The target is the addiction module toxin RelE from Pseudomonadota.

Target sequence: MARVEWTKHALKQLKSIPGNYRKAISEKISMLQRYPALVANLDIKKMAGGEGEFRMRVGDYRVIYRIENGEPVVITIQRIARRTSTTY

Starting nanobody (VHH), numbered sequentially along the chain: QVQLVQSGGGLVQAGGSLRLSCAASVRVSDLAGVGWYRQAPGKQRELVADIWSSGLTNYADSGKGRFTISRDNAKNTVYLQMNRLKPEDTAVYYCHALLHFFVNDDAWGQGTQVTVSS

Predicted starting complex, target first:
């Protein structure tokens, strides 16, 4: 099981998202808490640029996160953005 | 505190079926997600299946097509139906609940032995 942590920026973004999408995003993020189990069932890609960031798609949104190995493993949600032609 | 009480394990011949039950002390519809893990002797605990408050289900490859997770809100119970059981399915099975989305607050059932004889 991984611990999920949030940047202040990511929490603010989550709160600004409409309620039905916010619930869906929260559910998928909670599925990350089961890391490494069943992550292949999530729409995840490693992001370019060598920053060690991953992107998970949830509907029209992208969740950007990092994984830090340890006891426990820590997953930090960096930012949540609506899918456009670019998401950083 | 949420309590999870498991039942339905036991000894079964290969090719047989078992249904595991996990009864919660709260409404299962109020839980963010419920999953079944298993641990065979000398192995790491592995997630077998989960069901989320939205009704979304996920299955590990080891039980895909043979196992079905379901939820009965009236009985506050989550089930794991296991069909076409194999000796490799022998393990202690644990139910696990996330109480709230992404809050680091969870509960475990007491564990149920499943033994599949050849």
């Amino acid at each position: 099981m991984a611990r999920v942590e949030w940047t202040k920026h990511a929490l603010k973004q989550l709160k600004s998202i409409p309620g039905n999408y916010r619930k869906a995003i929260s559910e998928k993020i909670s599925m990350l808490q089961r890391y490494p189990a069943l992550v292949a069932n999530l729409d995840i890609k490693k992001m370019a640029g060598g920053e060690g960031e991953f992107r998970m798609r949830v509907g029209d949104y992208r969740v950007i996160y990092r994984i830090e190995n340890g006891e426990p493993v820590v997953i930090t949600i960096q930012r949540i953005a609506r899918r456009t032609s670019t998401t950083y | 505190q949420v309590q999870l009480v498991q039942s339905g394990g036991g000894l079964v011949q290969a090719g047989g079926s078992l249904r595991l039950s996990c009864a919660a002390s709260v409404r299962v519809s109020d839980l963010a997600g419920v999953g079944w893990y298993r641990q065979a002797p000398g192995k790491q605990r592995e997630l077998v299946a989960d069901i989320w408050s939205s009704g979304l289900t996920n299955y590990a490859d080891s039980g895909k097509g043979r196992f079905t997770i379901s939820r009965d809100n009236a009985k506050n119970t989550v089930y794991l139906q296991m069909n076409r059981l194999k000796p490799e399915d022998t393990a202690v099975y644990y139910c696990h609940a996330l109480l709230h989305f992404f809050v680091n607050d969870d509960a475990w059932g007491q564990g149920t032995q499943v033994t599949v004889s050849s």

Every structure and effect on binding described here is a computed prediction, and none has been measured.

## Round 1: Leu98Ile

Leu98, in the binder's CDR3, only grazes the target's Met1, Ser30, Gln33 and Arg34. Changing it to isoleucine is predicted to improve binding greatly, and the variant becomes the current lead. Ile98 settles against Gln33, while binder Tyr37 gains packing with target Arg34 and binder Asn104 with target Val4. Binder Trp52 loses its contact with Arg34. Isoleucine branches closer to the backbone, which probably fits this helix surface better.

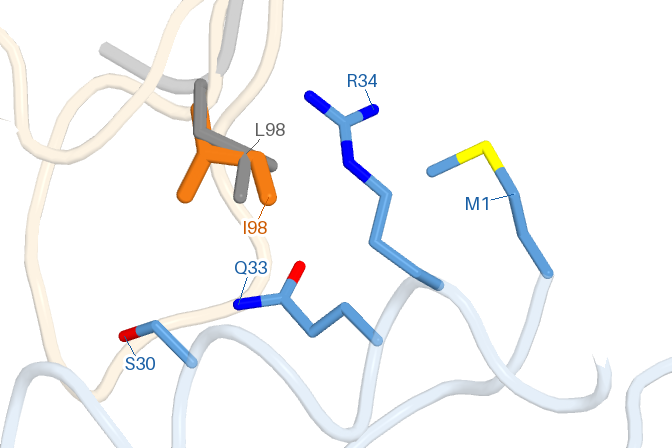
Leu98Ile beside target Met1, Ser30, Gln33 and Arg34, with the old side chain gray, the new one orange and target residues blue. Each close-up shows one of several predicted models, with close polar atoms joined by dashes; the discussion ignores those that don't recur across predictions.

## Round 2: Asn58Phe

Asn58, in CDR2, rests against target Leu38 and hydrogen-bonds to target Asn41. With phenylalanine here, computed binding goes up, and the substitution is carried forward. The ring lies against Met31, Leu38 and Asn41 of the target. Binder Leu56 eases away from Met31, and binder Ile98 gains contact with target Arg34. Covering the nonpolar Met31 and Leu38 seems to be worth more than the lost hydrogen bond.

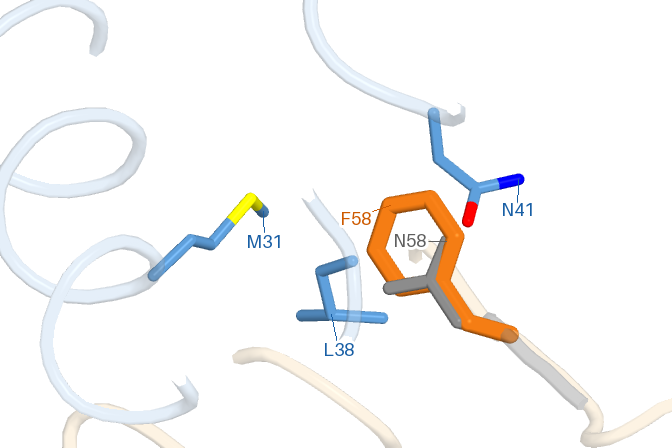
Asn58Phe with target Met31, Leu38 and Asn41.

## Round 3: Trp52Tyr

Trp52 of CDR2 covers the target helix at Glu27, Ser30 and Met31. Tyrosine is expected to reduce affinity sharply, so tryptophan stays. Tyr52 keeps those partners and adds target Leu38, and binder Phe101 picks up target Trp6 and Leu14. However, target Glu27 loses its hydrogen bonds to binder Ser53 and its contact with Phe101. The larger indole may hold the loop where it can engage Glu27.

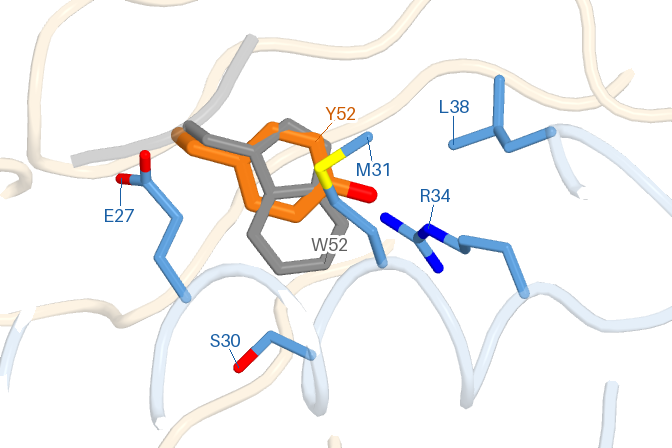
Trp52Tyr with target Glu27, Ser30, Met31, Arg34 and Leu38.

## Round 4: Phe102Leu/Val103Ser

In CDR3, Phe102 sits against target Trp6, Leu14 and Ser26, and Val103 brushes target Gln33. The predicted effect of the pair is positive, and both substitutions enter the current lead. Leu102 keeps the same partners and Ser103 forms a backbone hydrogen bond with Gln33, although binder Ser53 loses its backbone bond to target Glu27. The new bond may help, but the contributions of the two substitutions cannot be separated.

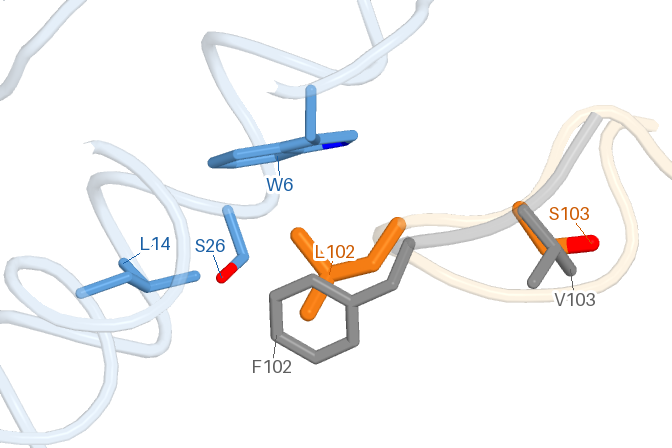
Phe102Leu/Val103Ser with target Trp6, Leu14 and Ser26.

## Round 5: Asp50His/Leu102Glu

Asp50, in CDR2, forms a salt bridge with target Arg34, while Leu102 contacts target Trp6, Leu14 and Ser26. Together these substitutions are predicted to impair binding severely, and neither is kept. The nanobody can no longer be placed reliably on the target. Histidine removes the negative charge that meets Arg34, and glutamate brings a charge to a largely nonpolar patch. Either could be responsible.

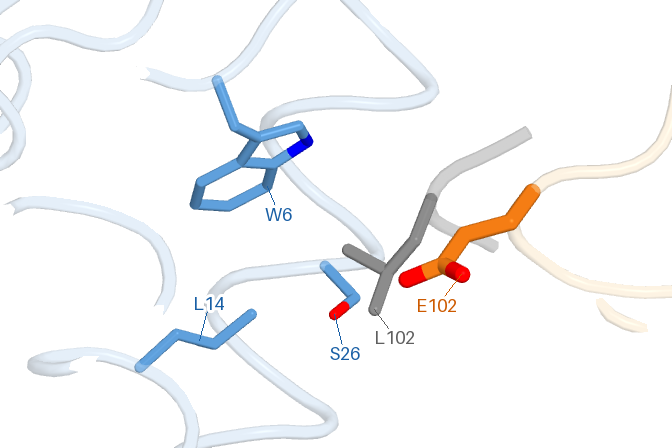
Leu102Glu with target Trp6, Leu14 and Ser26.

## Round 6: Leu56Val

Leu56 of CDR2 makes only glancing contact with target Glu27, Lys28 and Met31. Valine is predicted to be harmless but no advance, leaving the current lead as it is. Val56 still skims Glu27 and Met31. With Phe58 covering Met31, this position probably contributes little.

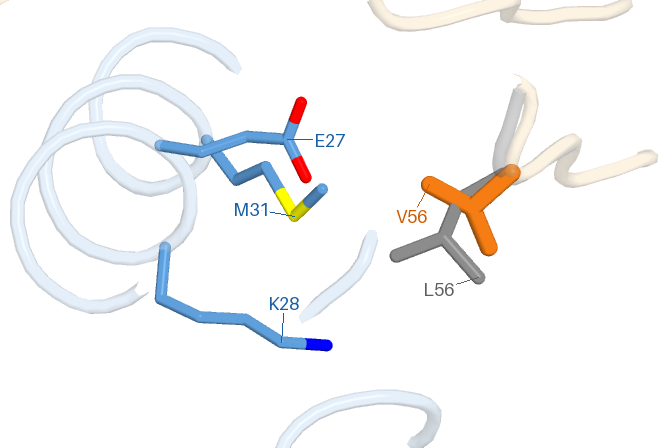
Leu56Val with target Glu27, Lys28 and Met31.

## Round 7: His96Tyr

His96, at the base of CDR3, leans on target Met1 and hydrogen-bonds to target Arg34. Computed binding goes down steeply with tyrosine, and histidine is retained. Tyr96 has only faint contact with Arg34. Binder Tyr37, in the framework, also loses its hydrogen bond to Arg34 and its packing with Arg34 and Met1. The longer ring likely disrupts the polar arrangement around the arginine.

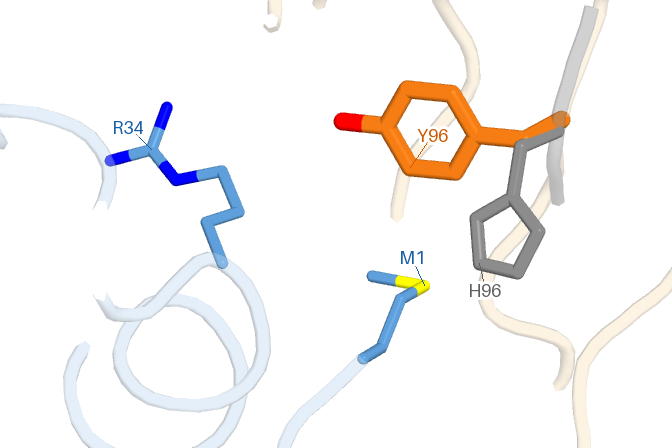
His96Tyr with target Met1 and Arg34.

## Round 8: Leu102Ser

Leu102 lies against target Trp6, Leu14 and Ser26. Serine leaves predicted binding about level and is not adopted. Ser102 gives up Leu14 but still meets Trp6, and it forms a hydrogen bond to Ser26 and a backbone hydrogen bond with target Ser30. These polar interactions plausibly offset the lost nonpolar contact.

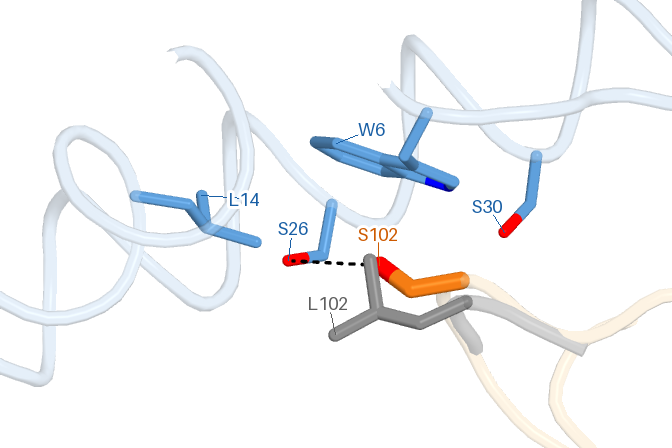
Leu102Ser with target Trp6, Leu14, Ser26 and Ser30.

## Round 9: Phe58Ile/His96Leu

Phe58 covers target Met31, Leu38 and Asn41, and His96 engages target Met1 and Arg34. This combination is predicted to be very harmful, so the current lead stands. Ile58 preserves the ring's partners, but Leu96 cannot hydrogen-bond to Arg34 and hardly reaches it or Met1. The binder also loses contacts from Tyr37 to Met1, Leu47 to Arg34 and Ser53 to Glu27, despite some gains at Leu102 and Asn104. Given round 7, His96Leu is the likelier cause, though it is not tested alone.

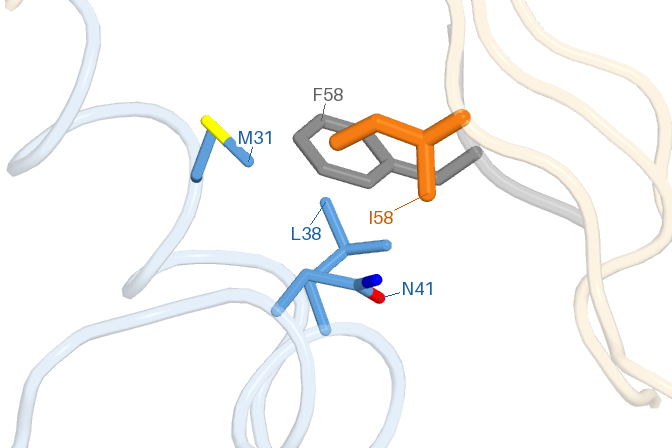
Phe58Ile with target Met31, Leu38 and Asn41.

## Round 10: Val34Ile

The binder's Val34, in CDR1, is at the fringe of the target's Arg34. Isoleucine has no appreciable predicted effect, and valine remains. Ile34 is just as loosely engaged, so the added carbon apparently finds nothing useful to touch.

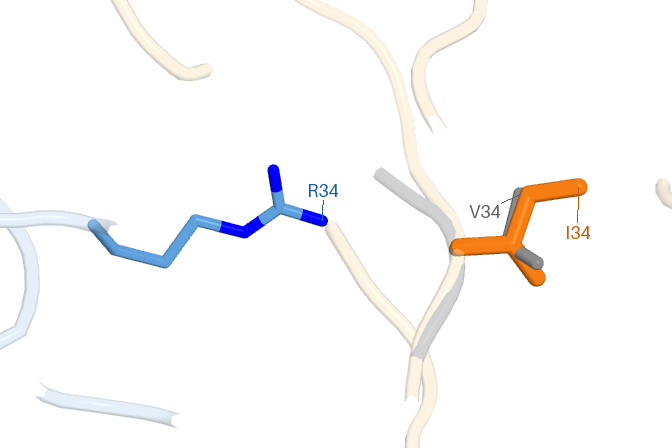
Binder Val34Ile with target Arg34.

## Round 11: Gly33Phe/Leu102Val

Binder Gly33, in CDR1, lightly touches target Arg34, and Leu102 sits at the target's Trp6, Leu14 and Ser26. The predicted effect is strongly negative, and the pair is dropped. No dependable binding arrangement emerges. A phenyl ring in place of glycine could crowd Arg34 or distort the loop, but this round alone cannot assign the loss.

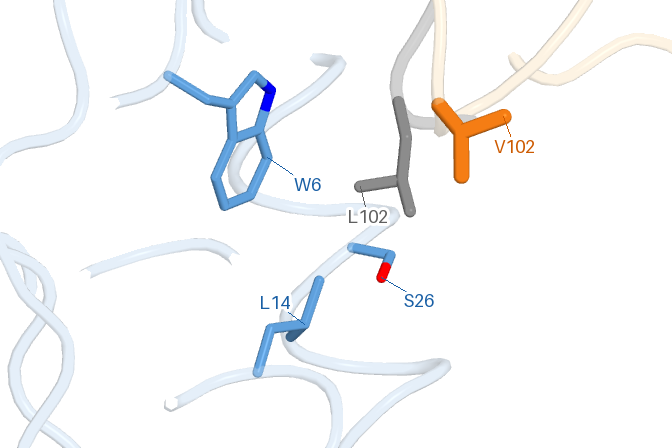
Leu102Val, overlaid on the earlier design's pose, with target Trp6, Leu14 and Ser26.

## Round 12: Leu102Val

Leu102, with its contacts to target Trp6, Leu14 and Ser26, now changes to valine alone. Computed binding is essentially unchanged, and leucine stays. Val102 retains only Trp6, suggesting that the other contacts are dispensable. This points to Gly33Phe as the main problem in round 11.

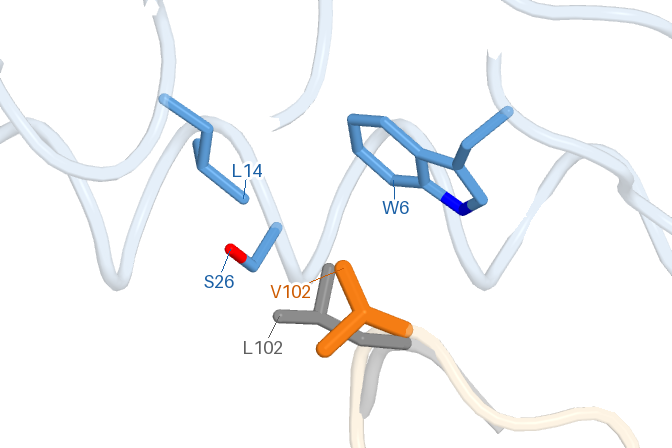
Leu102Val with target Trp6, Leu14 and Ser26.

## Round 13: His96Val

His96 supplies contact with target Met1 and a hydrogen bond to target Arg34. Valine is expected to reduce affinity greatly and is rejected. Val96 has no lasting contact with the target, and the nanobody shifts. Binder Tyr37 lets go of Met1 and Arg34, while binder Leu47 and Asp50 take up target Tyr35. Histidine appears to anchor the pose through a size and polarity that tyrosine, leucine and valine do not reproduce.

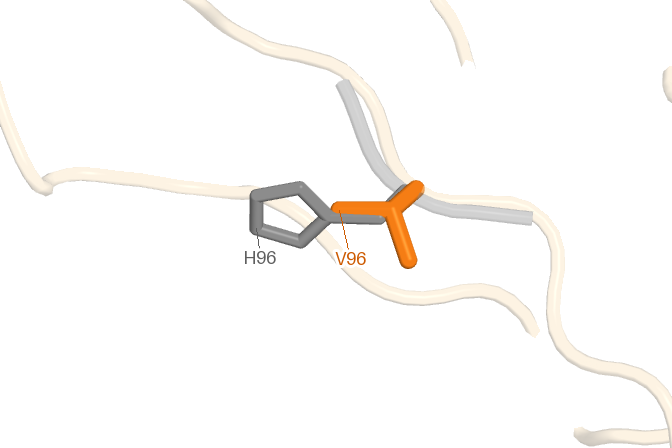
His96Val, with the old binder overlaid on the new pose and no target residue near enough to draw.

## Round 14: Phe58Leu

Phe58 rests on target Met31, Leu38 and Asn41. Leucine is predicted to be neither helpful nor harmful, so the current lead keeps phenylalanine. Leu58 reaches the same residues, implying that this patch needs nonpolar bulk but not necessarily a ring. That strengthens the suspicion that His96Leu drives the loss in round 9.

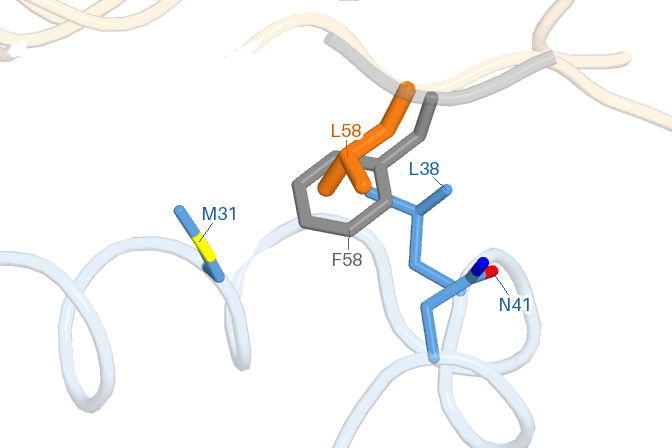
Phe58Leu with target Met31, Leu38 and Asn41.

## Round 15: Ile98Leu/Asn104Lys

In CDR3, Ile98 presses against target Gln33 and Arg34, while Asn104 contacts target Arg3 and hydrogen-bonds to the backbone of target Val4. Computed binding goes down by a wide margin, and both substitutions are discarded. Leu98 merely skims Ser30 and Gln33. Lys104 loses the bond to Val4 and puts a positive charge beside Arg3. Binder Tyr37 and Trp108 also release target Met1, and Leu102 shifts from target Leu14 toward Ile29 and Ser30. Undoing round 1 could explain much of the loss, so the cost of lysine is uncertain.

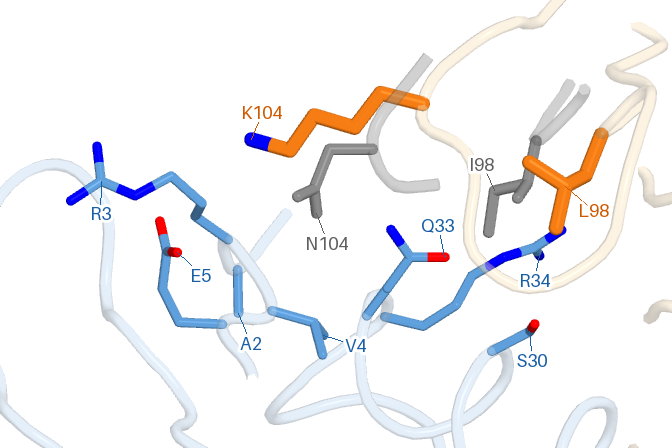
Ile98Leu/Asn104Lys with target residues including Arg3, Val4, Ser30, Gln33 and Arg34.

## Round 16: Asp106Glu

Asp106 of CDR3 has only marginal contact with target Met1. Glutamate is predicted to make little difference and is not carried forward. Glu106 is equally peripheral, with the same charge and no new partner.

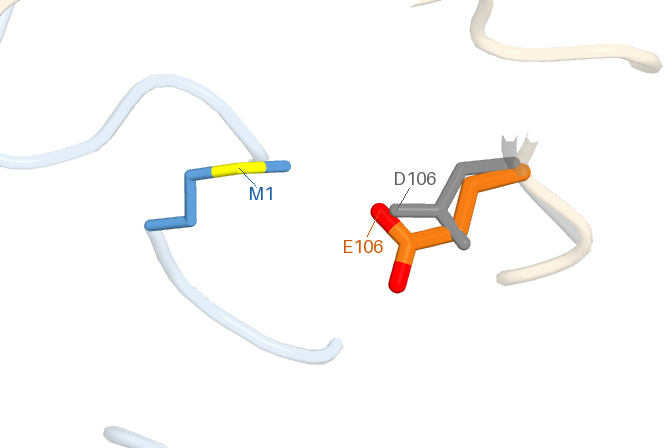
Asp106Glu with target Met1.

## The final design

The best design is the lead from round 4, carrying Asn58Phe/Leu98Ile/Phe102Leu/Val103Ser. It is predicted to bind far better than the starting nanobody, and its interface is modelled with confidence.

Final sequence: QVQLVQSGGGLVQAGGSLRLSCAASVRVSDLAGVGWYRQAPGKQRELVADIWSSGLTFYADSGKGRFTISRDNAKNTVYLQMNRLKPEDTAVYYCHAILHFLSNDDAWGQGTQVTVSS

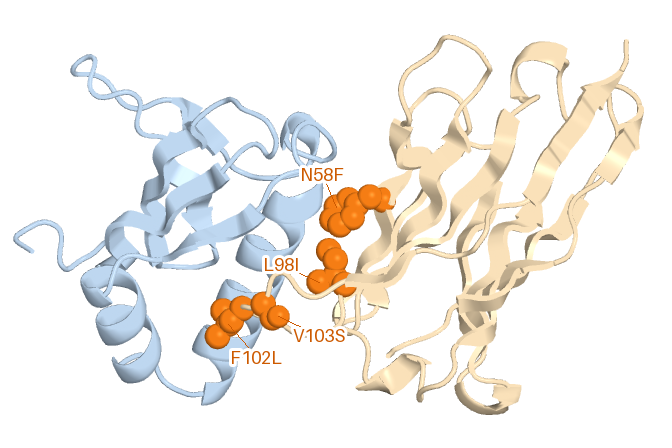
The whole final complex, with the target pale blue, the binder pale orange and side chains that differ from the start as orange spheres.

## What this target wants from a binder

The predictions favor a binder built around target Arg34. Binder Asp50 offers it a negative charge, Tyr37 and His96 hydrogen-bond to it, and Leu47 and Ile98 flank it. At position 98, isoleucine is clearly preferred to leucine.

Along the same target helix, the models favor tryptophan at binder position 52, with Ser53 and Ser54 hydrogen-bonding to target Glu27 and Phe101 lying alongside. The target's Met31 and Leu38 suit a sizeable nonpolar residue at position 58, either phenylalanine or leucine. Near target Trp6, position 102 accepts leucine, valine or serine. Ser103 and Asn104 add polar links to target Gln33 and Val4, although their individual worth is unresolved. Conservative changes at binder positions 34, 56 and 106 make little predicted difference.

The predictions argue most directly against replacing His96, shrinking Trp52 to tyrosine or adding bulk at Gly33. Losing the charge of Asp50, placing glutamate at 102 and placing lysine at 104 are also best avoided, though each appears only alongside another substitution.